# Mutating an antibody against an XRE-family regulator

Our target was a DNA-binding transcriptional regulator from Bacillales, with an XRE-family helix-turn-helix domain.

Target, whose residues carry no chain prefix: MKDNEKLTFGKLIGRLRRSKQLSQEELAYRSNIHTKTLSDIERDVYYPGVEIFVRIAKKLDISPIELFLLIKEKGILADMEKGTNDDHD

Starting Fv, with heavy (HC) and light (LC) chains each numbered sequentially: VH: EVQLVESGGGLVQPGGSLRLSCATSGYTEEDYSIHWMRQAPGKGLEWVAGISQDKGDTSHNQRFMDRFTISVDKSTSTAYMQMNSLRAEDTAVYYCARRPSDFIFSLGGVRPVWGQGTLVTVSS VL: DIQMTQSPSSLSASVGDRVTITCRASQDIVYSLNWYQQKPGKAPKLLIYYADILASGVPSRFSGSGSGTDYTLTISSLQPEDFATYYCQQFIKIPSTFGQGTKVEIK

The predicted pose of the binder on its target:
Amino acid sequence: MKDNEKLTFGKLIGRLRRSKQLSQEELAYRSNIHTKTLSDIERDVYYPGVEIFVRIAKKLDISPIELFLLIKEKGILADMEKGTNDDHD
Amino acid sequence: EVQLVESGGGLVQPGGSLRLSCATSGYTEEDYSIHWMRQAPGKGLEWVAGISQDKGDTSHNQRFMDRFTISVDKSTSTAYMQMNSLRAEDTAVYYCARRPSDFIFSLGGVRPVWGQGTLVTVSS
Amino acid sequence: DIQMTQSPSSLSASVGDRVTITCRASQDIVYSLNWYQQKPGKAPKLLIYYADILASGVPSRFSGSGSGTDYTLTISSLQPEDFATYYCQQFIKIPSTFGQGTKVEIK
């Protein structure tokens, strides 16, 4: 793990996936999404909708509520709130 | 008030069997799981197994799976652990704990509630 | 299985001391770590969950930190009631595993 990088939603998902010894292809297949979709999520291109969030959490063997608590408590939720409203692109 | 009460411990000879009970009260079992841990005298804690209280899905530490099985009886709000072929190294206090999620792959996460434990002594 | 190694196995400290207990995982556990306090004859009590979140009703002198494989429990000013054994627990992979414990004795 690289402690000096800012933790993002995508990086958290990727670290959880790797800790479960799953490839992106395996997790995407189990979650019923395209591998590109998961790759984009892990690279922070965009956030998943609620349904995809729930599918990914369950296939990582973490309850969706606990995953959401983790993103909240590690400051990721606050970053999501700021980025959406301040983006003029 | 949420309560978990373990029972069924006692003195047993090697090769014997015991069934432990974890009686739960003070909450509805939807979205909860019960996990069994043990602690040998003077030693650390080990996770043994977990079960969804509503669905009955189970997860086991492979170290114990051939001798210990878990179940739930929803009508009595009681989880069970059947321990067979007991050995001296199985001597421990056995705890049950409730986790606020029916996710059974680990005890961890948010706010488990523990019972007070029941002692199993395996001695010749 | 993920091995959890606590350090030290025991320590003696005076009231008011800052106490630090470490827990190292054999692989990245991604903050999926609890700290427990256990007094003799009692069930473990949750202190910290997800590495650094203080459980309800736990005094603020307890704190957690860390990431990846290395995690720390700190007691900023040891009190007489903090005499206990402390355990870390990972819950990212089955089987969930605990550290061997750290016994804290008050001088």
């Amino acid at each position: 793990m690289k402690d000096n990088e800012k933790l993002t939603f995508g990086k958290l998902i990727g670290r959880l996936r790797r800790s479960k010894q799953l490839s992106q292809e395996e997790l995407a297949y189990r979650s019923n999404i395209h591998t590109k979709t998961l790759s984009d999520i892990e690279r922070d291109v965009y956030y998943p909708g609620v349904e995809i969030f729930v599918r990914i959490a369950k296939k990582l063997d973490i309850s969706p509520i606990e995953l959401f608590l983790l993103i909240k408590e590690k400051g990721i939720l606050a970053d999501m709130e700021k980025g959406t409203n301040d983006d003029h692109d | 008030e949420v309560q978990l009460v373990e029972s069924g411990g006692g003195l047993v000879q090697p090769g014997g069997s015991l069934r432990l009970s974890c009686a739960t009260s003070g909450y509805t079992e939807e979205d909860y799981s019960i996990h069994w841990m043990r602690q040998a005298p003077g030693k650390g804690l080990e996770w043994v197994a977990g079960i969804s209280q509503d669905k009955g899905d189970t997860s086991h530490n492979q170290r114990f799976m051939d001798r210990f099985t878990i179940s739930v009886d929803k009508s009595t709000s009681t989880a069970y652990m059947q321990m067979n072929s007991l050995r001296a190294e199985d001597t421990a206090v056995y705890y049950c704990a409730r986790r606020p999620s029916d996710f059974i792959f680990s005890l961890g996460g948010v706010r488990p509630v523990w019972g007070q434990g029941t002692l199993v002594t395996v001695s010749s | 299985d993920i091995q959890m190694t606590q350090s030290p196995s025991s320590l003696s400290a005076s009231v008011g001391d800052r106490v630090t207990i470490t827990c190292r995982a054999s692989q990245d556990i991604v903050y999926s770590l609890n700290w427990y306090q256990q007094k003799p004859g009692k069930a473990p009590k949750l202190l910290i969950y997800y590495a650094d979140i203080l459980a309800s009703g736990v005094p603020s002198r307890f704190s957690g930190s860390g990431s990846g494989t290395d995690y720390t429990l700190t007691i900023s000013s040891l009190q007489p009631e903090d005499f206990a054994t402390y355990y870390c627990q990972q819950f990212i992979k089955i089987p969930s595993t605990f550290g061997q414990g750290t016994k804290v004795e008050i001088k």

Every structure, and every gain, loss or tie in binding, was computed rather than measured.

## The light-chain loops

Taken together, HC Ser101Leu and LC Asp52Glu were predicted to disfavor binding strongly. HC Ser101 had grazed the target's Ser63, and LC Asp52 had formed a salt bridge with Lys74. The variant had no reliable pose, leaving the cause open.

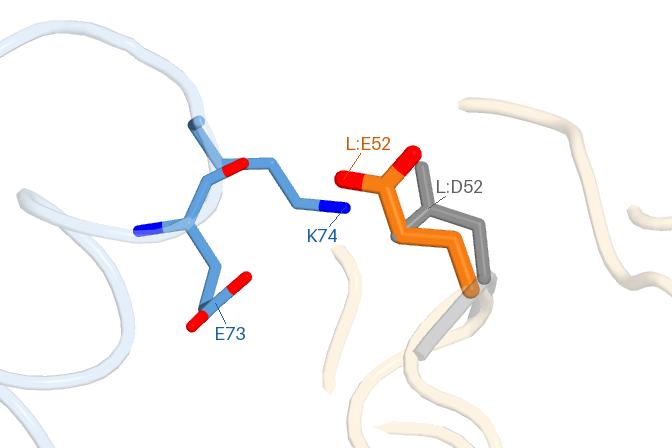
LC Asp52Glu is overlaid on the earlier pose near Glu73 and Lys74, with the old side chain gray, the new orange and target residues blue. These views use one predicted model apiece and draw its polar contacts as dashes; a bond that most other predictions lack is treated as absent in the text.

HC Arg99Tyr with LC Val30Glu was worth a look, because it badly impaired predicted binding. HC Arg99 had lacked a steady contact, while LC Val30 had rested against Arg15 and Leu16. No dependable pose emerged; perhaps a charge sat poorly beside that leucine.

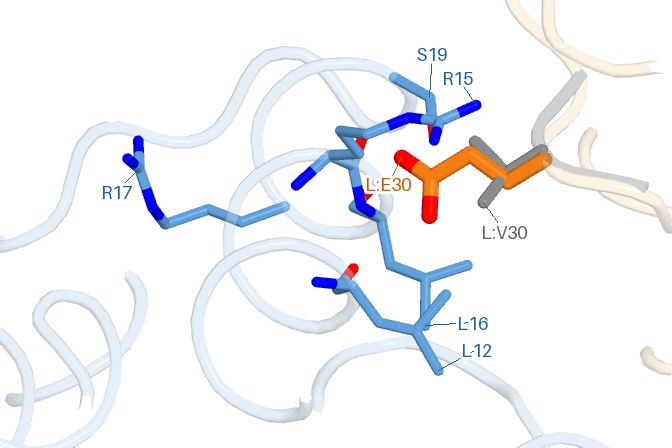
LC Val30Glu is overlaid on the earlier pose beside Arg15, Leu16 and Ser19.

With HC Lys55Asp and LC Lys93Arg, the complex was expected to form more readily. HC position 55 had no stable contact either way. LC Lys93 had only brushed Ser19 and Gln21, whereas arginine packed against Gln21 and hydrogen-bonded to it, plausibly helped by its broad guanidinium group. This variant became the current lead.

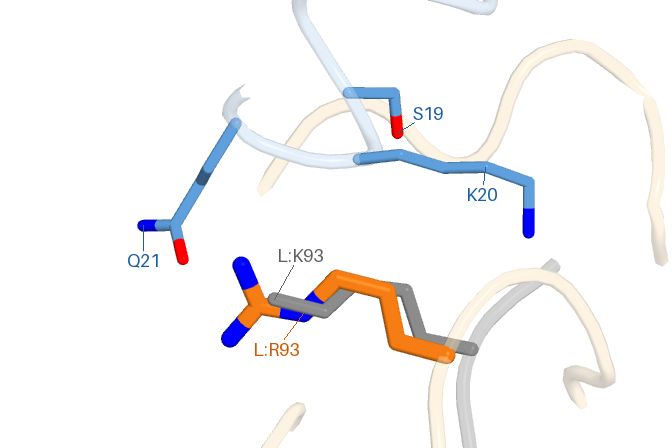
LC Lys93Arg is shown with Ser19, Lys20 and Gln21.

## CDR-H3 and the light chain's edge

As a set, HC Arg99Tyr, HC Phe103His and LC Ile92Val appeared to disfavor binding in the model. In the current lead, HC Arg99 had formed a salt bridge with Glu66, which tyrosine lost. HC His103 reached Asp61, where phenylalanine had lacked a steady contact. LC Val92 kept the backbone hydrogen bond to Lys20 but not the packing. New CDR-H3 backbone bonds to Glu66 apparently did not compensate, and hydrogen bonds from LC Asp28 and LC Tyr50 also disappeared.

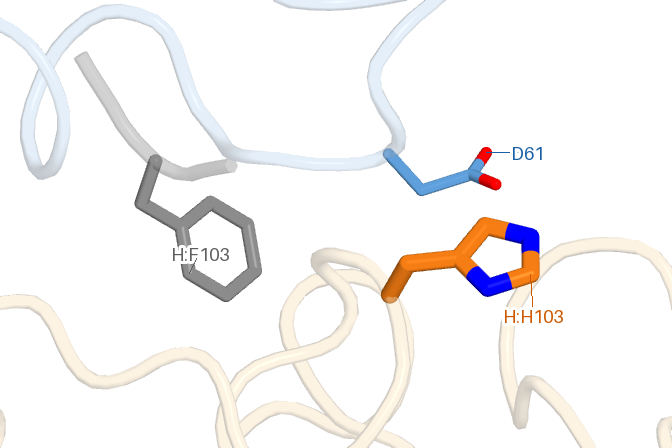
HC Phe103His is shown near Asp61, with the old binder overlaid on the new pose.

LC Ile29Leu, LC Ile92Val and LC Arg93Gly merited a look, because they impaired predicted binding. LC Leu29 lost a faint touch on Ser19, and LC Val92 still held Lys20. Glycine gave up the Gln21 contacts, a plausible cost, although the pose also shifted and gained heavy-chain salt bridges to Lys58 and Asp61.

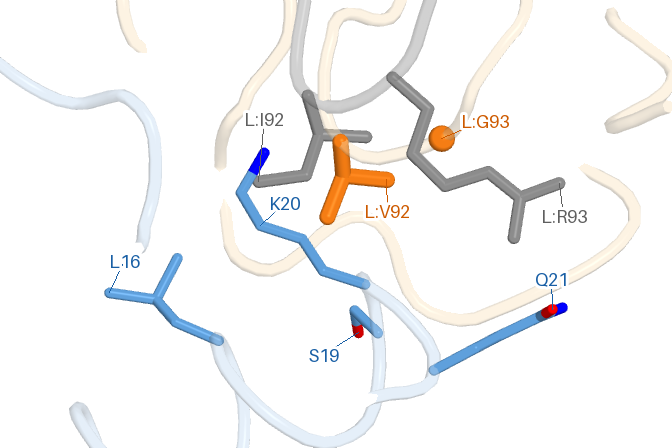
LC Ile92Val and LC Arg93Gly are shown beside Ser19, Lys20 and Gln21.

After HC Ile104Trp and LC Asp28Leu, the complex was predicted to form far less readily. HC Ile104 had made no lasting contact, but LC Asp28 had paired with Arg15 and hydrogen-bonded to Ser19 through backbone. The new pose was uncertain, though leucine could not have supplied that salt bridge.

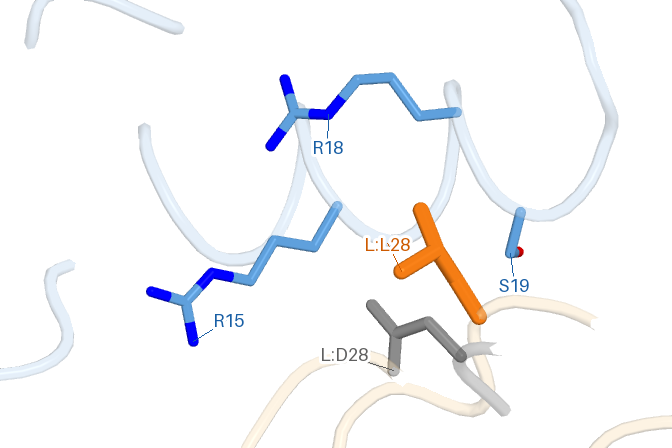
LC Asp28Leu is shown with Arg15, Arg18 and Ser19.

Together, HC Ser101Asp and LC Ile92Lys appeared strongly unfavorable for modelled binding, with no trustworthy pose. HC Ser101 had skimmed Ser63, and LC Ile92 had packed against Lys20. Putting another lysine there may have caused repulsion.

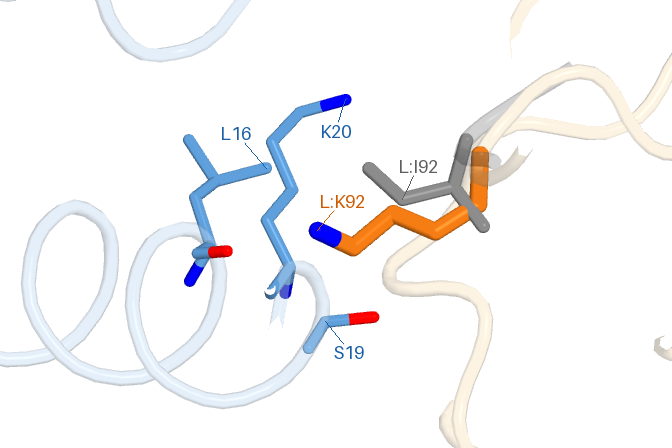
LC Ile92Lys is overlaid on the earlier pose near Leu16, Ser19 and Lys20.

## Around Leu70 and Lys74

LC Tyr31Ser, LC Tyr50Ala and LC Ile92Thr deserved attention, because they sharply impaired predicted binding. LC Tyr31 had lain against Leu7, Leu70 and Lys74, LC Tyr50 against Glu66 and Leu70, and LC Ile92 against Lys20. So much nonpolar surface vanished at once that we could not single out a cause, and the pose was unresolved.

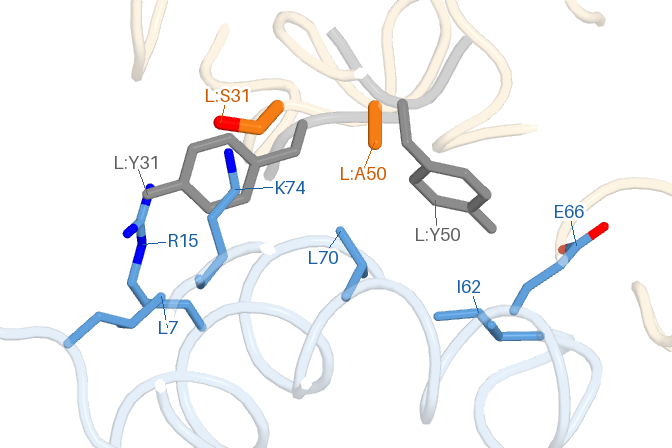
LC Tyr31Ser and LC Tyr50Ala are overlaid on the earlier pose near Leu7, Glu66, Leu70 and Lys74.

With HC Asp57Glu, HC Leu107Phe and LC Tyr31Phe, the complex was expected to form more readily. Neither heavy-chain position held the target steadily, before or after. LC Phe31 kept tyrosine's packing on Leu7, Leu70 and Lys74, suggesting that the ring sufficed without its hydroxyl. Elsewhere, HC Phe103 gained packing on Ile62. Credit could not be divided, and all three mutations entered the current lead.

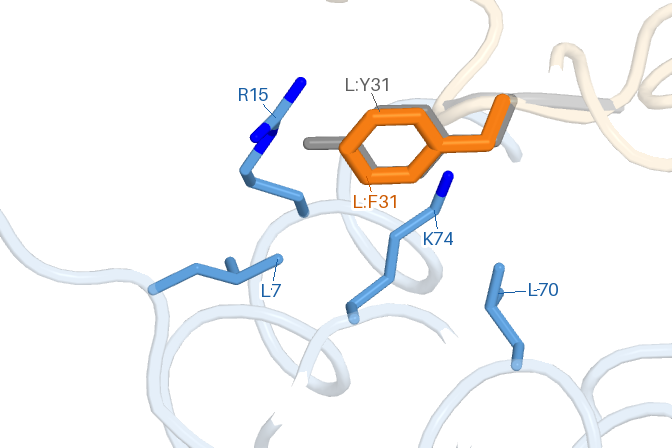
LC Tyr31Phe is shown with Leu7, Leu70 and Lys74.

Taken as a pair, HC Pro100Val and LC Asp52Ser appeared binding-neutral in the prediction. HC position 100 remained without a steady contact. LC Ser52 traded the Lys74 salt bridge for a hydrogen bond to Glu73, and LC Phe31 reached Leu12. The bridge thus seemed replaceable, but the current lead stayed.

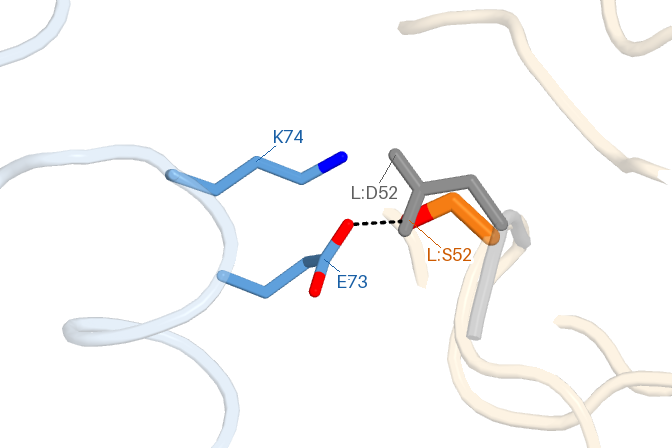
LC Asp52Ser is shown with Glu73 and Lys74.

## CDR-L1 and its neighbors

HC Val110Ser, LC Val30Arg and LC Arg93Ser were worth examining, because they greatly impaired computed binding. The original residues had touched Glu66, the Arg15–Leu16 patch, and Ser19 and Gln21, respectively. No convincing pose remained. Like glutamate earlier, arginine may have been too long and polar for LC position 30.

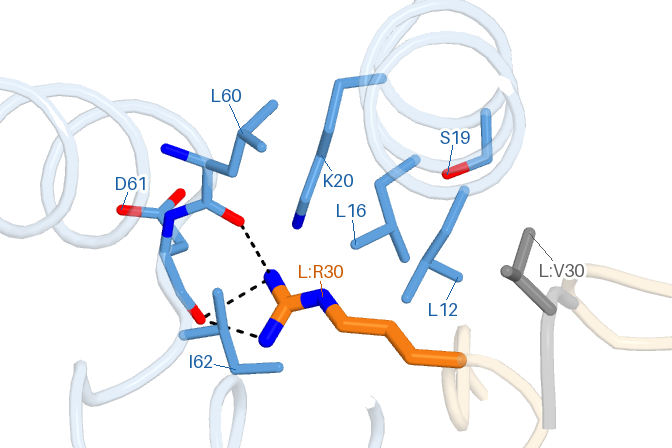
LC Val30Arg is shown with target residues including Leu16, Ser19 and Lys20.

Given LC Asp28Gln and LC Phe31Glu, the complex was predicted to form much less readily. The pair removed both the charge facing Arg15 and the ring covering Leu7, Leu70 and Lys74. Either loss could have mattered, and the model found no secure pose.

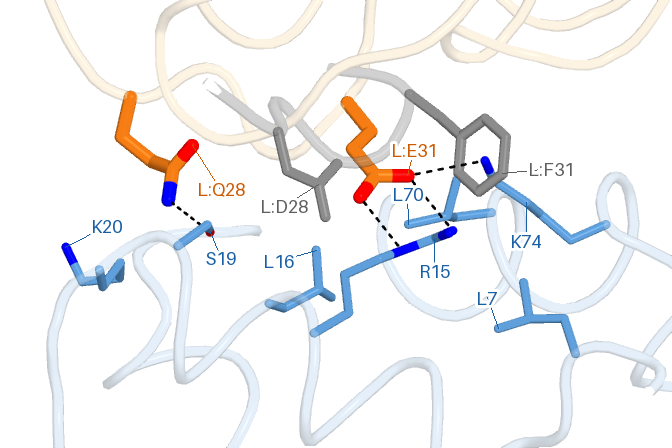
LC Asp28Gln and LC Phe31Glu are shown with Leu7, Arg15, Leu70 and Lys74.

## CDR-L2 and CDR-H3

In combination, HC Phe105Tyr and LC Tyr50Pro appeared to disfavor modelled binding severely. HC position 105 packed on Asp61 with either ring. LC Pro50 touched Leu69 and Leu70 but lost tyrosine's packing and hydrogen bond with Glu66, which HC Val110 also released. Proline's rigid backbone may have distorted the loop.

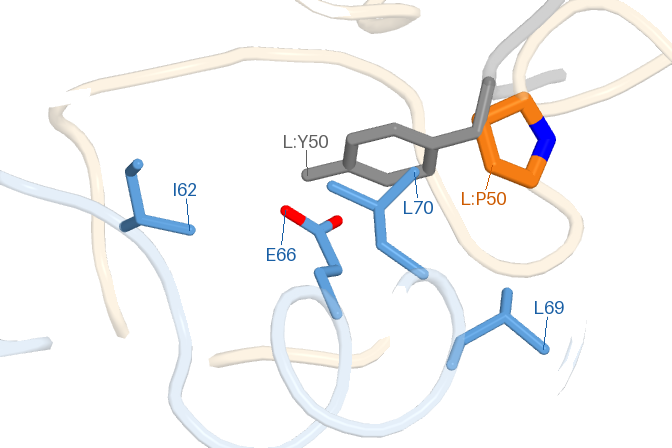
LC Tyr50Pro is shown with Glu66, Leu69 and Leu70.

HC Phe103Tyr, LC Asp28Met and LC Ile53Lys were worth a look, because they markedly impaired predicted binding. HC Phe103 had nestled against Lys58 and the stretch from Asp61 to Pro64, and LC Ile53 against Glu73. Without a credible pose the cause stayed unclear, though the acid facing Arg15 was again missing.

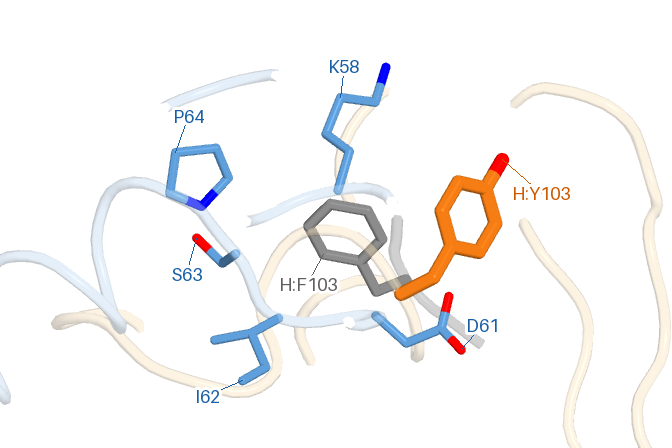
HC Phe103Tyr is overlaid on the earlier pose near Lys58, Asp61, Ile62 and Ser63.

With LC Phe31Asp and LC Ile53His, the complex was expected to form less readily. In a different pose, LC Asp31 made a salt bridge with Lys74, and LC His53 added a hydrogen bond to the existing packing on Glu73. These polar gains apparently could not replace the ring's cover over Leu7 and Leu70.

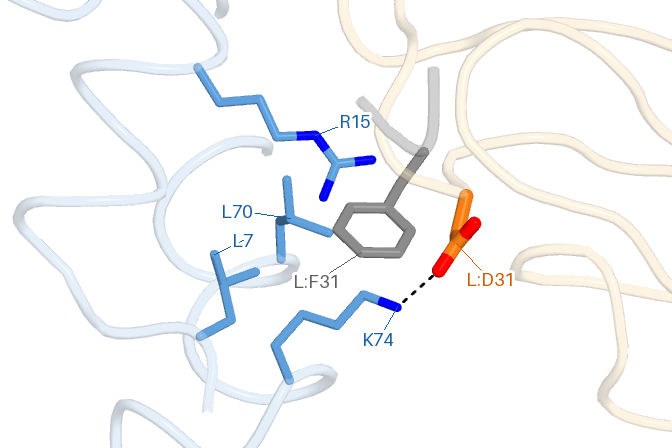
LC Phe31Asp is shown with Leu7, Leu70 and Lys74.

Taken together, HC Ser101Thr and LC Tyr50Gly were predicted to favor binding. HC Thr101 grazed Ser63 as serine had, while LC Gly50 left Glu66 and Leu70 and merely brushed Lys74. The pose shifted: HC Asp102 settled against Asp61 and Ile62 and made a backbone-to-backbone hydrogen bond with Ser63. The HC Arg99 salt bridge was lost, along with HC Phe103's packing on Ile62 and HC Phe105's on Asp61. Glycine may have let CDR-H3 resettle, though the alanine and proline variants showed that removing the ring was no guarantee. Both mutations were kept.

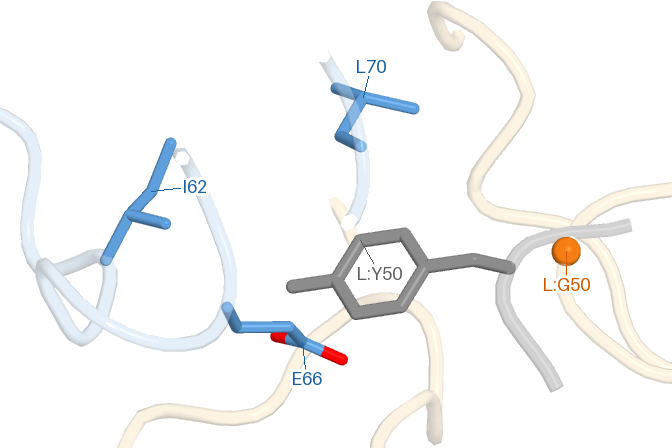
LC Tyr50Gly is shown with Ile62, Glu66 and Leu70.

## The whole interface

That variant was the best overall, with far better predicted binding than the start and a moderately confident interface. It carried HC Lys55Asp, Asp57Glu, Ser101Thr and Leu107Phe, plus LC Tyr31Phe, Tyr50Gly and Lys93Arg.

Its sequence: VH: EVQLVESGGGLVQPGGSLRLSCATSGYTEEDYSIHWMRQAPGKGLEWVAGISQDDGETSHNQRFMDRFTISVDKSTSTAYMQMNSLRAEDTAVYYCARRPTDFIFSFGGVRPVWGQGTLVTVSS VL: DIQMTQSPSSLSASVGDRVTITCRASQDIVFSLNWYQQKPGKAPKLLIYGADILASGVPSRFSGSGSGTDYTLTISSLQPEDFATYYCQQFIRIPSTFGQGTKVEIK

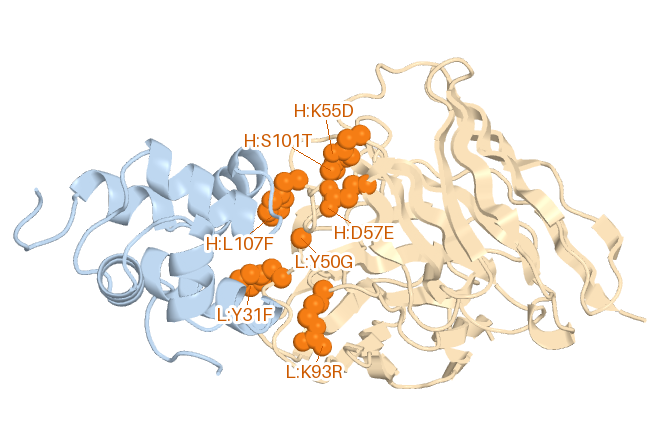
The final complex is shown with the target pale blue, the binder pale orange and the mutated side chains as orange spheres.

So what did this target want? On the light chain, the predictions favored an acid at 28 for Arg15, a compact hydrophobe at 30 for Leu16, and an aromatic ring at 31 for Leu7 and Lys74. They also favored isoleucine at 53 against Glu73, isoleucine at 92 against Lys20, and arginine at 93 for Gln21. LC position 52 tolerated aspartate or serine.

On the heavy chain, they favored backbone hydrogen bonds from HC Asp102 to Ser63 and from HC residues 104–107 to Glu66. Phenylalanines at HC 103, 105 and 107 covered the helix from Ile65 to Glu73, with threonine at HC 101 and glycine at LC 50 accompanying that pose.

The predictions argued against charges at LC 30, 31 or 92, losing the acid at LC 28, proline at LC 50, and leucine or aspartate at HC 101. Because mutations always came in groups, each preference remained an inference.